The binder, a nanobody, covers a mostly helical surface of the bacterial general secretion pathway protein GspF, where prolines, small residues and larger nonpolar side chains lie alongside aspartates and a lysine. All structures and binding outcomes described here are computational predictions, and none comes from an assay.

Target sequence: MSLRRARSVDEYVEWVRQAVFEVDDLRDCLEYESEDLATFPAFLDPLEAGIKAIYTAMKDGSYAFGREDLPFMDLAGKYAEEIPFHTLLKQINETHRRGIDVGGDDA

Starting nanobody: EVQLVESGGGVVQPGGSLRLSCVASRIDIGNDEMAWYRQTPGNQRDWLATIIDKSAIIYADSVKGRFTVSRDNAKNTVYLQMNSLRPEDTALYYCRDDSDGYWGQGTLVTVSS

Predicted starting complex, target first:
């Protein structure tokens, strides 16, 4: 249940790649369920765009760690029950804020 | 009755700028997720941007760098500043309160010489 940080750059990139896969899969599931309804999941587009922006920045070398939450984290928290991979997002965010877990980090 | 009313649309030349407003009544949008969409005839609505909280804003790639969303809670209003407009930006622009599911009726933007 405790949140962990990625232990290497390779693991961190893989977590973000997994999140891209999961949000695409979520879109497929939700669009299928909503075909007969007038409603749609408004959180999905900004969530997808936010996740994919991180991955793009990692791929082109412009990604930087920061001290603030990633921009979609309030949205991910609000809709956590509809986002099966929300714990993965929390761990990505912890890594974003605190860096790679190389062991023996100072508080 | 809850209303979202967009305004500021019009005809501009390519490369021009427009600022759209979305004024809410009978609902306080100050802490809501607010979004902008646009639609051309025969197509689905395209998501453009969402303001999630006071400072977190996410844009679609197609408008990133050209469009800016902002919020003025004192006026219960969300804005879309559109710069470097192109003919493909011609559309009906809608705001939506994504927290409560309310749509505006839209304001037309035409980018043409």
């Amino acid at each position: 249940m405790s949140l962990r940080r990625a232990r290497s750059v390779d693991e961190y990139v893989e977590w973000v790649r997994q999140a891209v896969f999961e949000v695409d899969d979520l879109r497929d599931c939700l669009e299928y369920e909503s075909e007969d309804l007038a409603t749609f999941p408004a959180f999905l587009d900004p969530l997808e765009a936010g996740i994919k922006a991180i991955y793009t920045a990692m791929k082109d070398g412009s990604y930087a760690f920061g001290r603030e939450d990633l921009p979609f984290m309030d949205l991910a928290g609000k809709y956590a029950e509809e986002i099966p991979f929300h714990t993965l997002l929390k761990q990505i965010n912890e890594t974003h804020r605190r860096g790679i877990d190389v062991g023996g980090d100072d508080a | 009755e809850v209303q979202l009313v967009e305004s500021g649309g019009g005809v501009v030349q390519p490369g021009g700028s427009l600022r759209l407003s979305c004024v809410a009544s009978r609902i306080d949008i100050g802490n809501d997720e607010m979004a902008w969409y646009r639609q051309t005839p025969g197509n689905q609505r395209d998501w453009l941007a969402t303001i999630i909280d006071k400072s977190a804003i996410i844009y679609a790639d197609s408008v990133k760098g050209r469009f800016t969303v902002s919020r003025d809670n004192a006026k219960n209003t969300v804005y879309l500043q559109m710069n470097s407009l192109r003919p493909e930006d011609t559309a009906l622009y809608y705001c939506r309160d994504d927290s409560d599911g309310y749509w505006g009726q839209g304001t037309l933007v035409t980018v043409s010489s």

Residues are numbered sequentially along each chain rather than by an antibody scheme. Every substitution is in the binder, and each mutant is built on and compared with the reference, the best design up to that point.

The first mutant combines I52L and I58F in CDR2 and is predicted to bind more tightly than the starting design. Leu52 rests against target Leu75, as the isoleucine did. Phe58 keeps the contacts with target Pro46, Gly50, Pro71 and Phe72 and trades Ala49 for Leu75, which binder Glu33 no longer touches. The ring may fill this nonpolar patch better, although neither substitution is tested alone. This mutant becomes the reference.

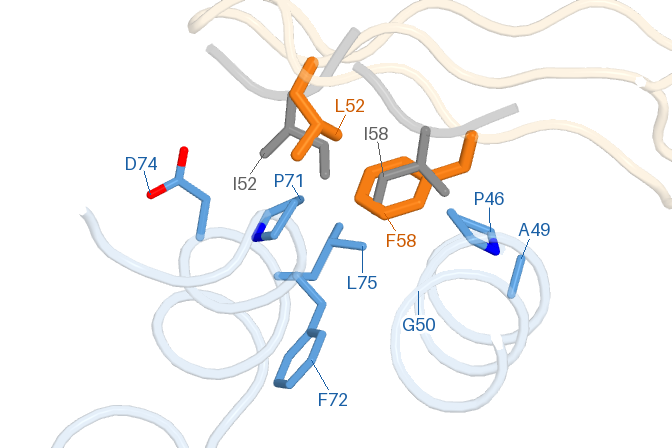
I58F and I52L near target Pro46, Pro71, Phe72 and Leu75, with old side chains gray, new ones orange and target residues blue. Here and below, any dashes link polar atoms that lie close in one sampled model; the description keeps to bonds found in a majority of the models.

E33V in CDR1, paired with K54R in CDR2, is predicted to impair binding severely. In the reference, Glu33 forms a salt bridge with target Lys78 and a hydrogen bond with target Tyr79, while Lys54 pairs with target Asp74. Valine cannot make the glutamate's polar interactions, but the mutant cannot be placed reliably on the target, so the cause is uncertain.

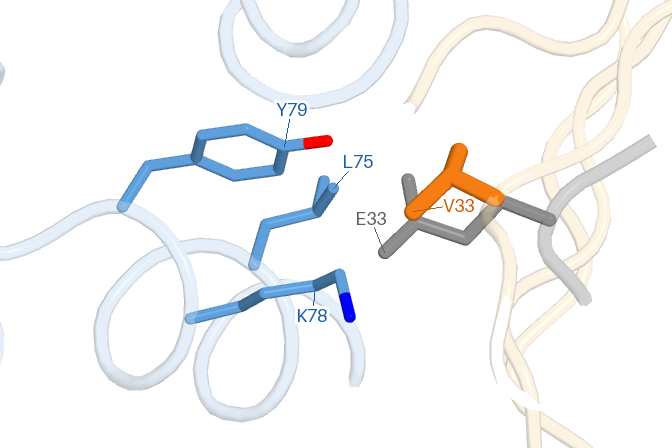
E33V beside target Leu75, Lys78 and Tyr79.

With K54N and the CDR3 substitutions R96L and S99D, the nanobody is predicted to bind far more weakly. The changes remove the charge that pairs with target Asp74, replace the arginine lying against target Phe40, and put an acid where serine grazes target Lys78. No dependable model of the complex emerges to show which matters most.

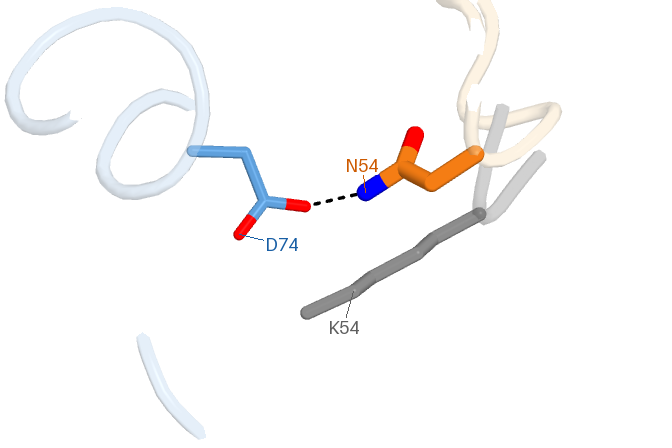
K54N and target Asp74.

Introducing L52K and A56L into CDR2 is predicted to impair binding greatly. Leu52 sits against target Leu75 in the reference, and Ala56 just reaches target Pro71. A charge beside a nonpolar partner, or extra bulk beside the proline, could be costly, but the mutant's position is too uncertain to tell.

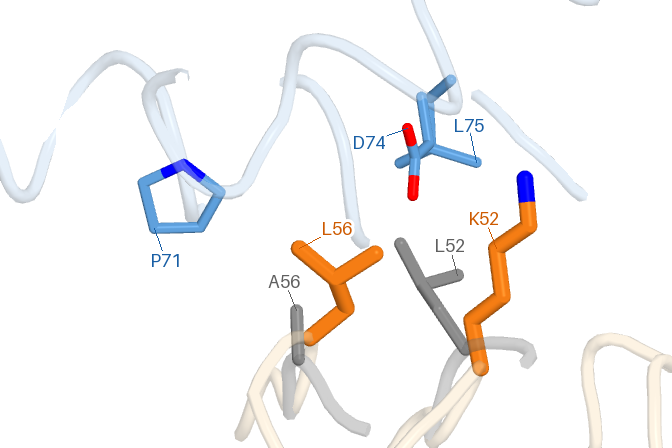
L52K and A56L superimposed on the reference pose, with target Pro71, Asp74 and Leu75.

The A56S and F58Y mutant is predicted to bind much more weakly. Each substitution adds only a hydroxyl, one next to target Pro71 and the other on the ring that lies among target Pro46, Gly50, Pro71, Phe72 and Leu75. Burying a tyrosine hydroxyl without a hydrogen-bond partner is a plausible penalty, though there is no trustworthy structure to confirm it.

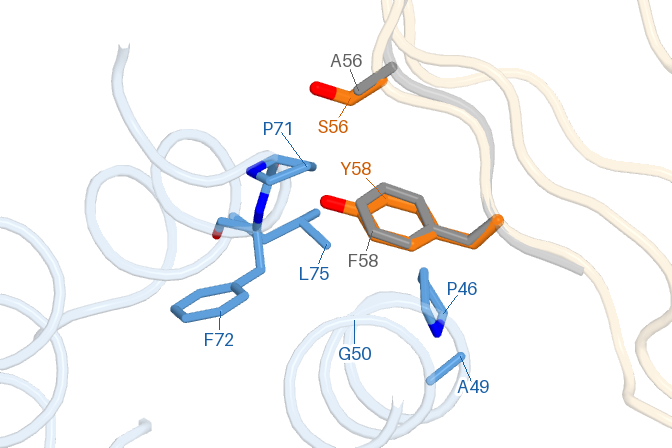
F58Y and A56S overlaid on the reference pose, near target Pro46, Gly50, Pro71 and Phe72.

Together, E33L, F58L and S99Y are predicted to impair binding. Leu33 exchanges the glutamate's polar interactions for packing against target Ala42, Phe43, Leu75 and Tyr79. Leu58 retains only target Pro46 and Pro71, and Tyr99 finds no stable partner. The nanobody shifts, bringing its Leu52 onto target Lys78 and forming hydrogen bonds from its Tyr37 to target Asp45 and from its Arg96 to the backbone of target Phe40. These gains may be too small to offset the lost ring.

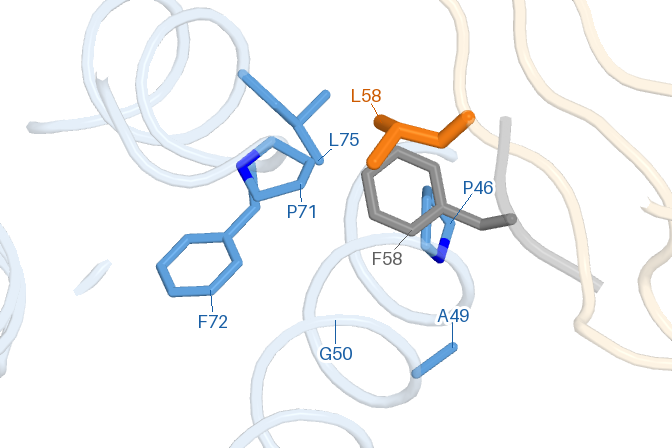
F58L among target Pro46, Gly50, Pro71, Phe72 and Leu75.

A mutant carrying L52F and K54H is predicted to bind far more weakly. It enlarges the side chain that meets target Leu75 and replaces the lysine paired with target Asp74 by a mostly neutral histidine. Crowding or the loss of charge could be responsible, but the new contacts cannot be assigned with confidence.

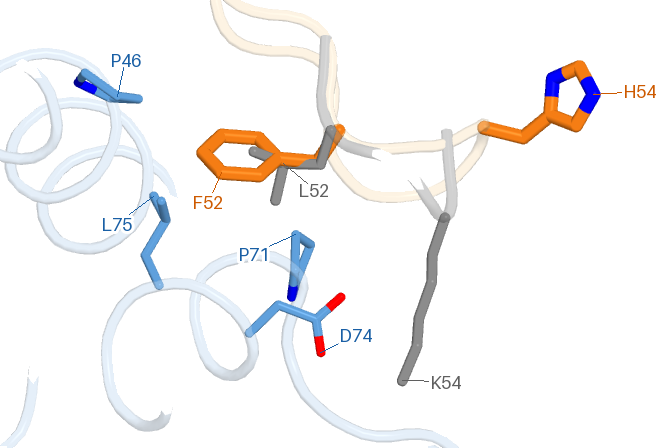
L52F and K54H laid onto the reference pose, with target Pro46, Pro71, Asp74 and Leu75.

The combination of E33L and S99D is predicted to improve binding. Leu33 packs against target Phe43, Leu75 and Tyr79. Asp99, replacing a serine that only brushed the target, takes over the salt bridge to target Lys78 and the hydrogen bond to target Tyr79 that Glu33 supplied. Binder Leu52 meanwhile moves from target Leu75 to Asp74 and Lys78. The pair appears to add nonpolar contact while preserving the polar interactions, which may explain why it fares better than the earlier mutants containing just one of the two. Both substitutions enter the reference.

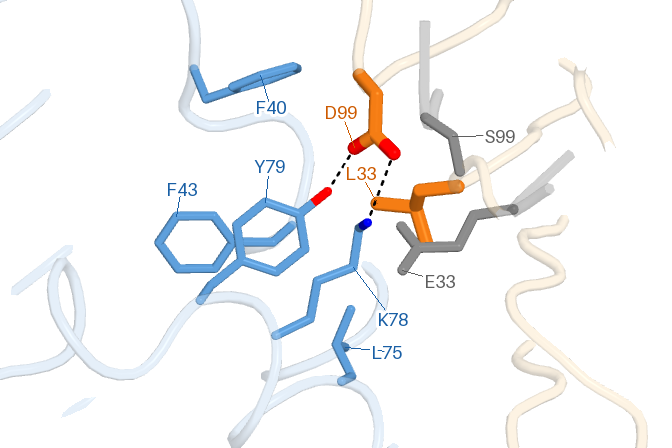
E33L and S99D facing target Phe43, Leu75, Lys78 and Tyr79.

L33I with A56G is predicted to impair binding sharply. Ile33 touches target Lys78 in place of Phe43, Leu75 and Tyr79, and Gly56 only skims target Pro71. Binder Leu52 returns to target Leu75, with which binder Phe58 loses contact. Isoleucine, like the valine tried earlier at position 33, branches next to the backbone and may fit the site less well than leucine, although glycine could also loosen CDR2.

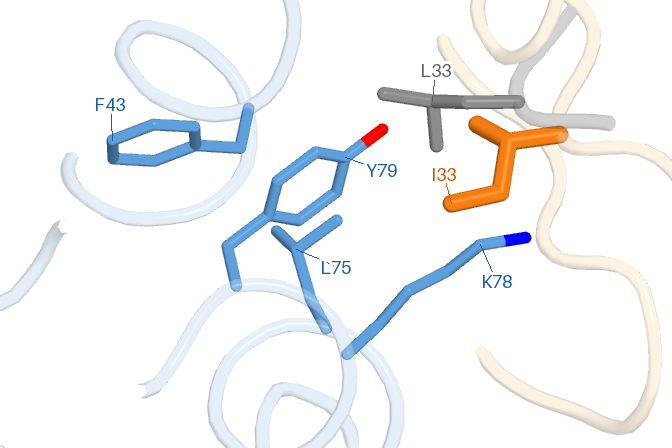
L33I with target Phe43, Leu75, Lys78 and Tyr79.

When L52W accompanies D98T, the nanobody is predicted to bind much more weakly. In the reference, Leu52 lies along target Asp74 and Lys78, and Asp98 in CDR3 rests on target Ala42. Tryptophan may be too large for its site, but no reliable arrangement of the complex is available to check this.

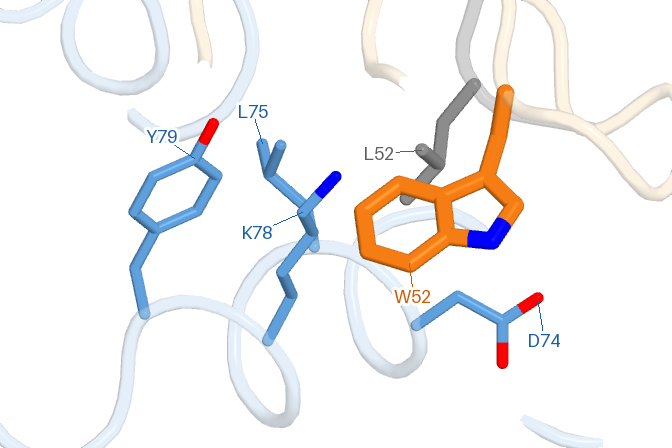
L52W next to target Asp74, Leu75, Lys78 and Tyr79.

The triple substitution L52F, S55E and D99S is predicted to impair binding heavily. Phe52 keeps the leucine's partners, target Asp74 and Lys78. Glu55, replacing a CDR2 serine in light contact with target Pro71 and Asp74, brings its negative charge close to target Glu68. Ser99 offers target Lys78 a hydrogen bond instead of a salt bridge and loses target Tyr79, while binder Leu33 leaves target Phe43. Poorer charge matching is a likely contributor.

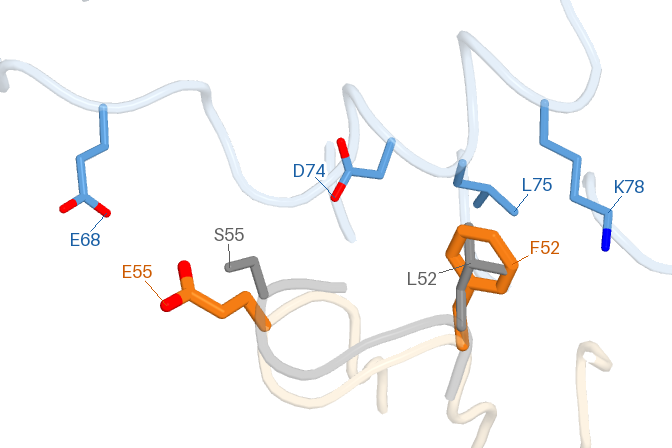
L52F and S55E near target Glu68, Asp74, Leu75 and Lys78.

The mutant with T50W and F58I in CDR2 is predicted to bind far more weakly. Thr50 and Phe58 both touch target Pro46 in the reference, and the ring extends to target Phe72 and Leu75. Adding bulk at one position and removing it at the other may spoil the fit around the proline, though the mutant's placement is unresolved.

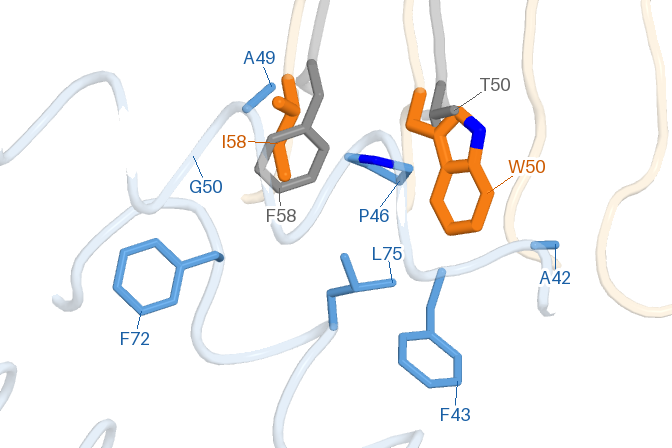
F58I and T50W with target Phe43, Pro46, Gly50, Phe72 and Leu75.

Replacing three aspartates through D53L, D98E and D99G is predicted to impair binding severely. Leu53 removes a negative charge near target Asp74, Glu98 lengthens the side chain on target Ala42, and Gly99 has no side chain to engage target Lys78 and Tyr79. The losses may outweigh any relief of repulsion, but the modelled complex is too uncertain to show this.

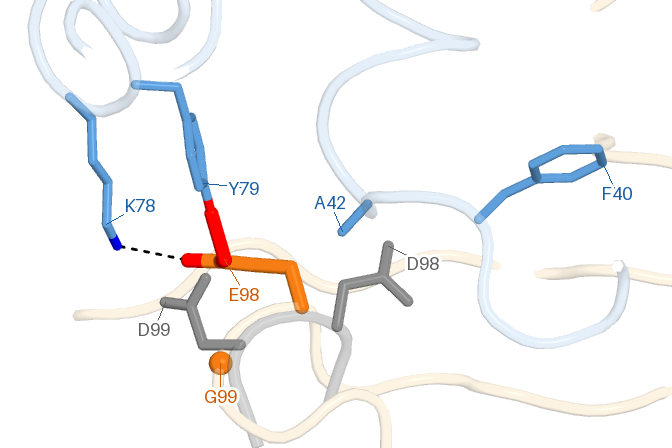
D98E and D99G beside target Phe40, Ala42, Lys78 and Tyr79.

L52K and D98G yield a mutant that is predicted to bind much more weakly. Lys52 stays against target Asp74, without a salt bridge, and loses target Lys78, possibly through repulsion between the lysines. Gly98 hardly reaches target Ala42, where the aspartate packed, and a new contact from binder Arg96 to that alanine apparently does not compensate.

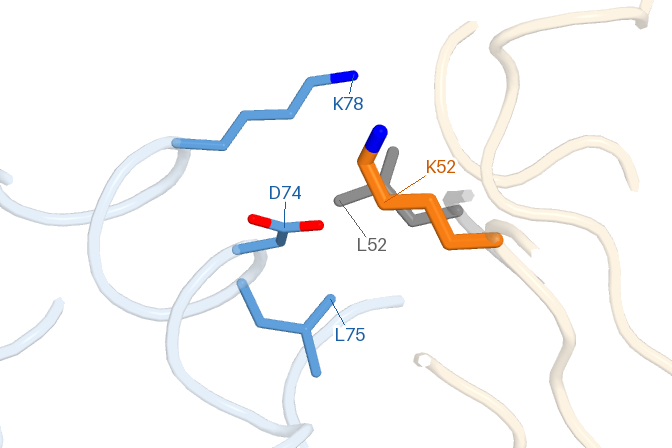
L52K alongside target Asp74, Leu75 and Lys78.

The adjacent substitutions D98F and D99W are predicted to impair binding greatly. Large aromatics replace the aspartate on target Ala42 and the one bonded to target Lys78 and Tyr79. Lost charge pairing and crowding are both reasonable explanations, although the calculation does not settle on a bound structure.

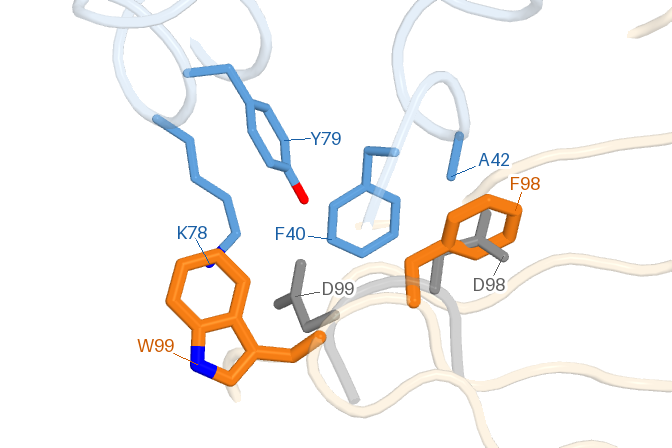
D99W and D98F superimposed on the reference pose, with target Phe40, Ala42, Lys78 and Tyr79.

Carrying T50V, D98Y and D99N, the next mutant is predicted to bind far more weakly. Valine removes a hydroxyl beside target Pro46, tyrosine adds bulk at target Ala42, and asparagine lacks the charge that pairs with target Lys78. Its contacts are undetermined, but the result is consistent with a preference for an acid at binder position 99 once Glu33 is gone.

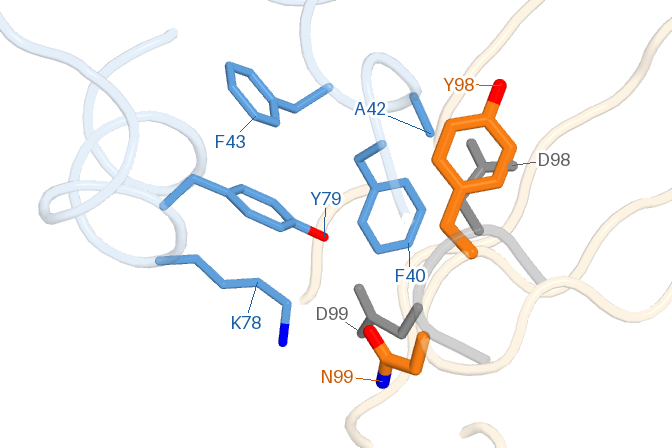
D98Y and D99N overlaid on the reference pose, near target Ala42, Phe43, Lys78 and Tyr79.

D53S with S55D is predicted to leave binding essentially unchanged. Ser53 removes the like charge beside target Asp74 but also most of the packing there. Asp55 keeps only the serine's faint contact with target Pro71, and binder Leu52 regains target Leu75. These effects may be small or may cancel, and the reference is retained.

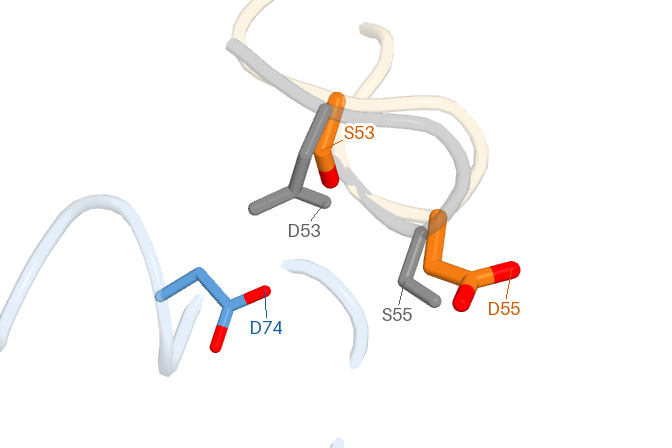
D53S and S55D around target Asp74.

The mutant combining S55R, A56S and D100N is predicted to bind more tightly. Ser55 and Ala56 only grazed target Pro71 and Asp74, whereas Arg55 forms a salt bridge with that aspartate and Ser56 a hydrogen bond with the proline's backbone. Position 100 in CDR3 has no lasting target contact before or after. The new polar interactions are the likeliest source of the gain, though no substitution is isolated. A56S also appeared in the much poorer mutant with F58Y, suggesting that the accompanying changes matter. All three substitutions are kept.

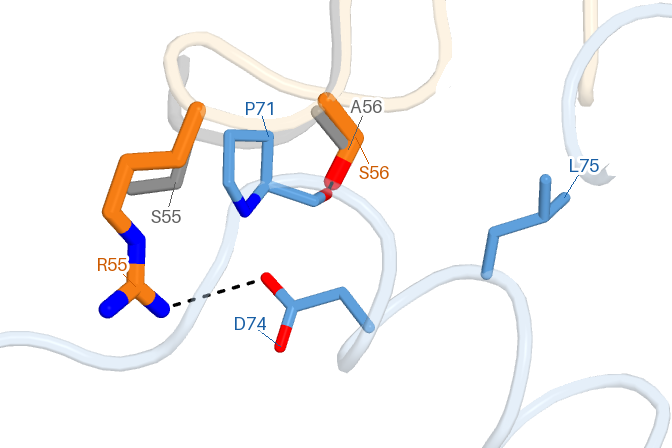
A56S and S55R with target Pro71, Asp74 and Leu75.

This last mutant is the best design overall and is predicted to bind far more tightly than the starting nanobody, from which it differs by E33L, I52L, S55R, A56S, I58F, S99D and D100N.

Final sequence: EVQLVESGGGVVQPGGSLRLSCVASRIDIGNDLMAWYRQTPGNQRDWLATILDKRSIFYADSVKGRFTVSRDNAKNTVYLQMNSLRPEDTALYYCRDDDNGYWGQGTLVTVSS

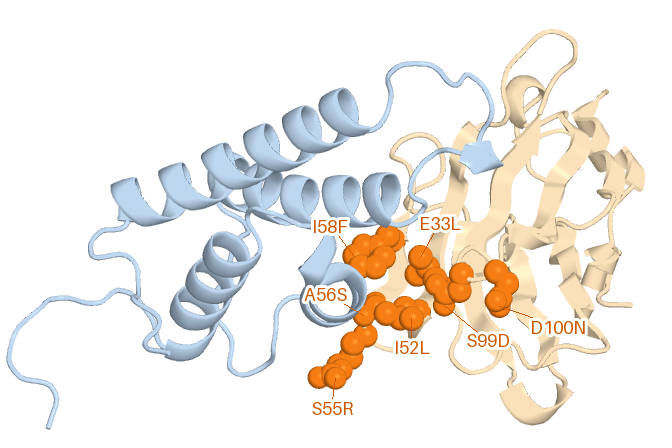
The whole final complex, with the target pale blue, the binder pale orange and side chains that differ from the start as orange spheres.

Against this surface of GspF, the predictions favor a closely fitted nonpolar center with polar partners at its edge. In the center, the preferred binder residues are phenylalanine at 58 against target Pro46, Gly50, Pro71, Phe72 and Leu75; leucine at 33 against target Ala42, Phe43, Leu75 and Tyr79; and leucine at 52 along target Asp74, Leu75 and Lys78. The binder's framework Trp47, never varied, and its Thr50 also cover target Pro46, while its Asp98 rests on target Ala42. At the edge, the favored design has an aspartate at 99 for target Lys78 and Tyr79, an arginine at 55 for target Asp74, and a small hydrogen-bond donor at 56 for the backbone of target Pro71.

The predictions disfavor mutants with valine or isoleucine at 33, an aromatic residue or lysine at 52, tyrosine or an aliphatic residue at 58, or glutamate at 55, as well as those that replace binder Thr50, Asp98 or Asp99. Because every mutant carries several substitutions, these preferences are inferred from combinations and are best supported where several mutants agree.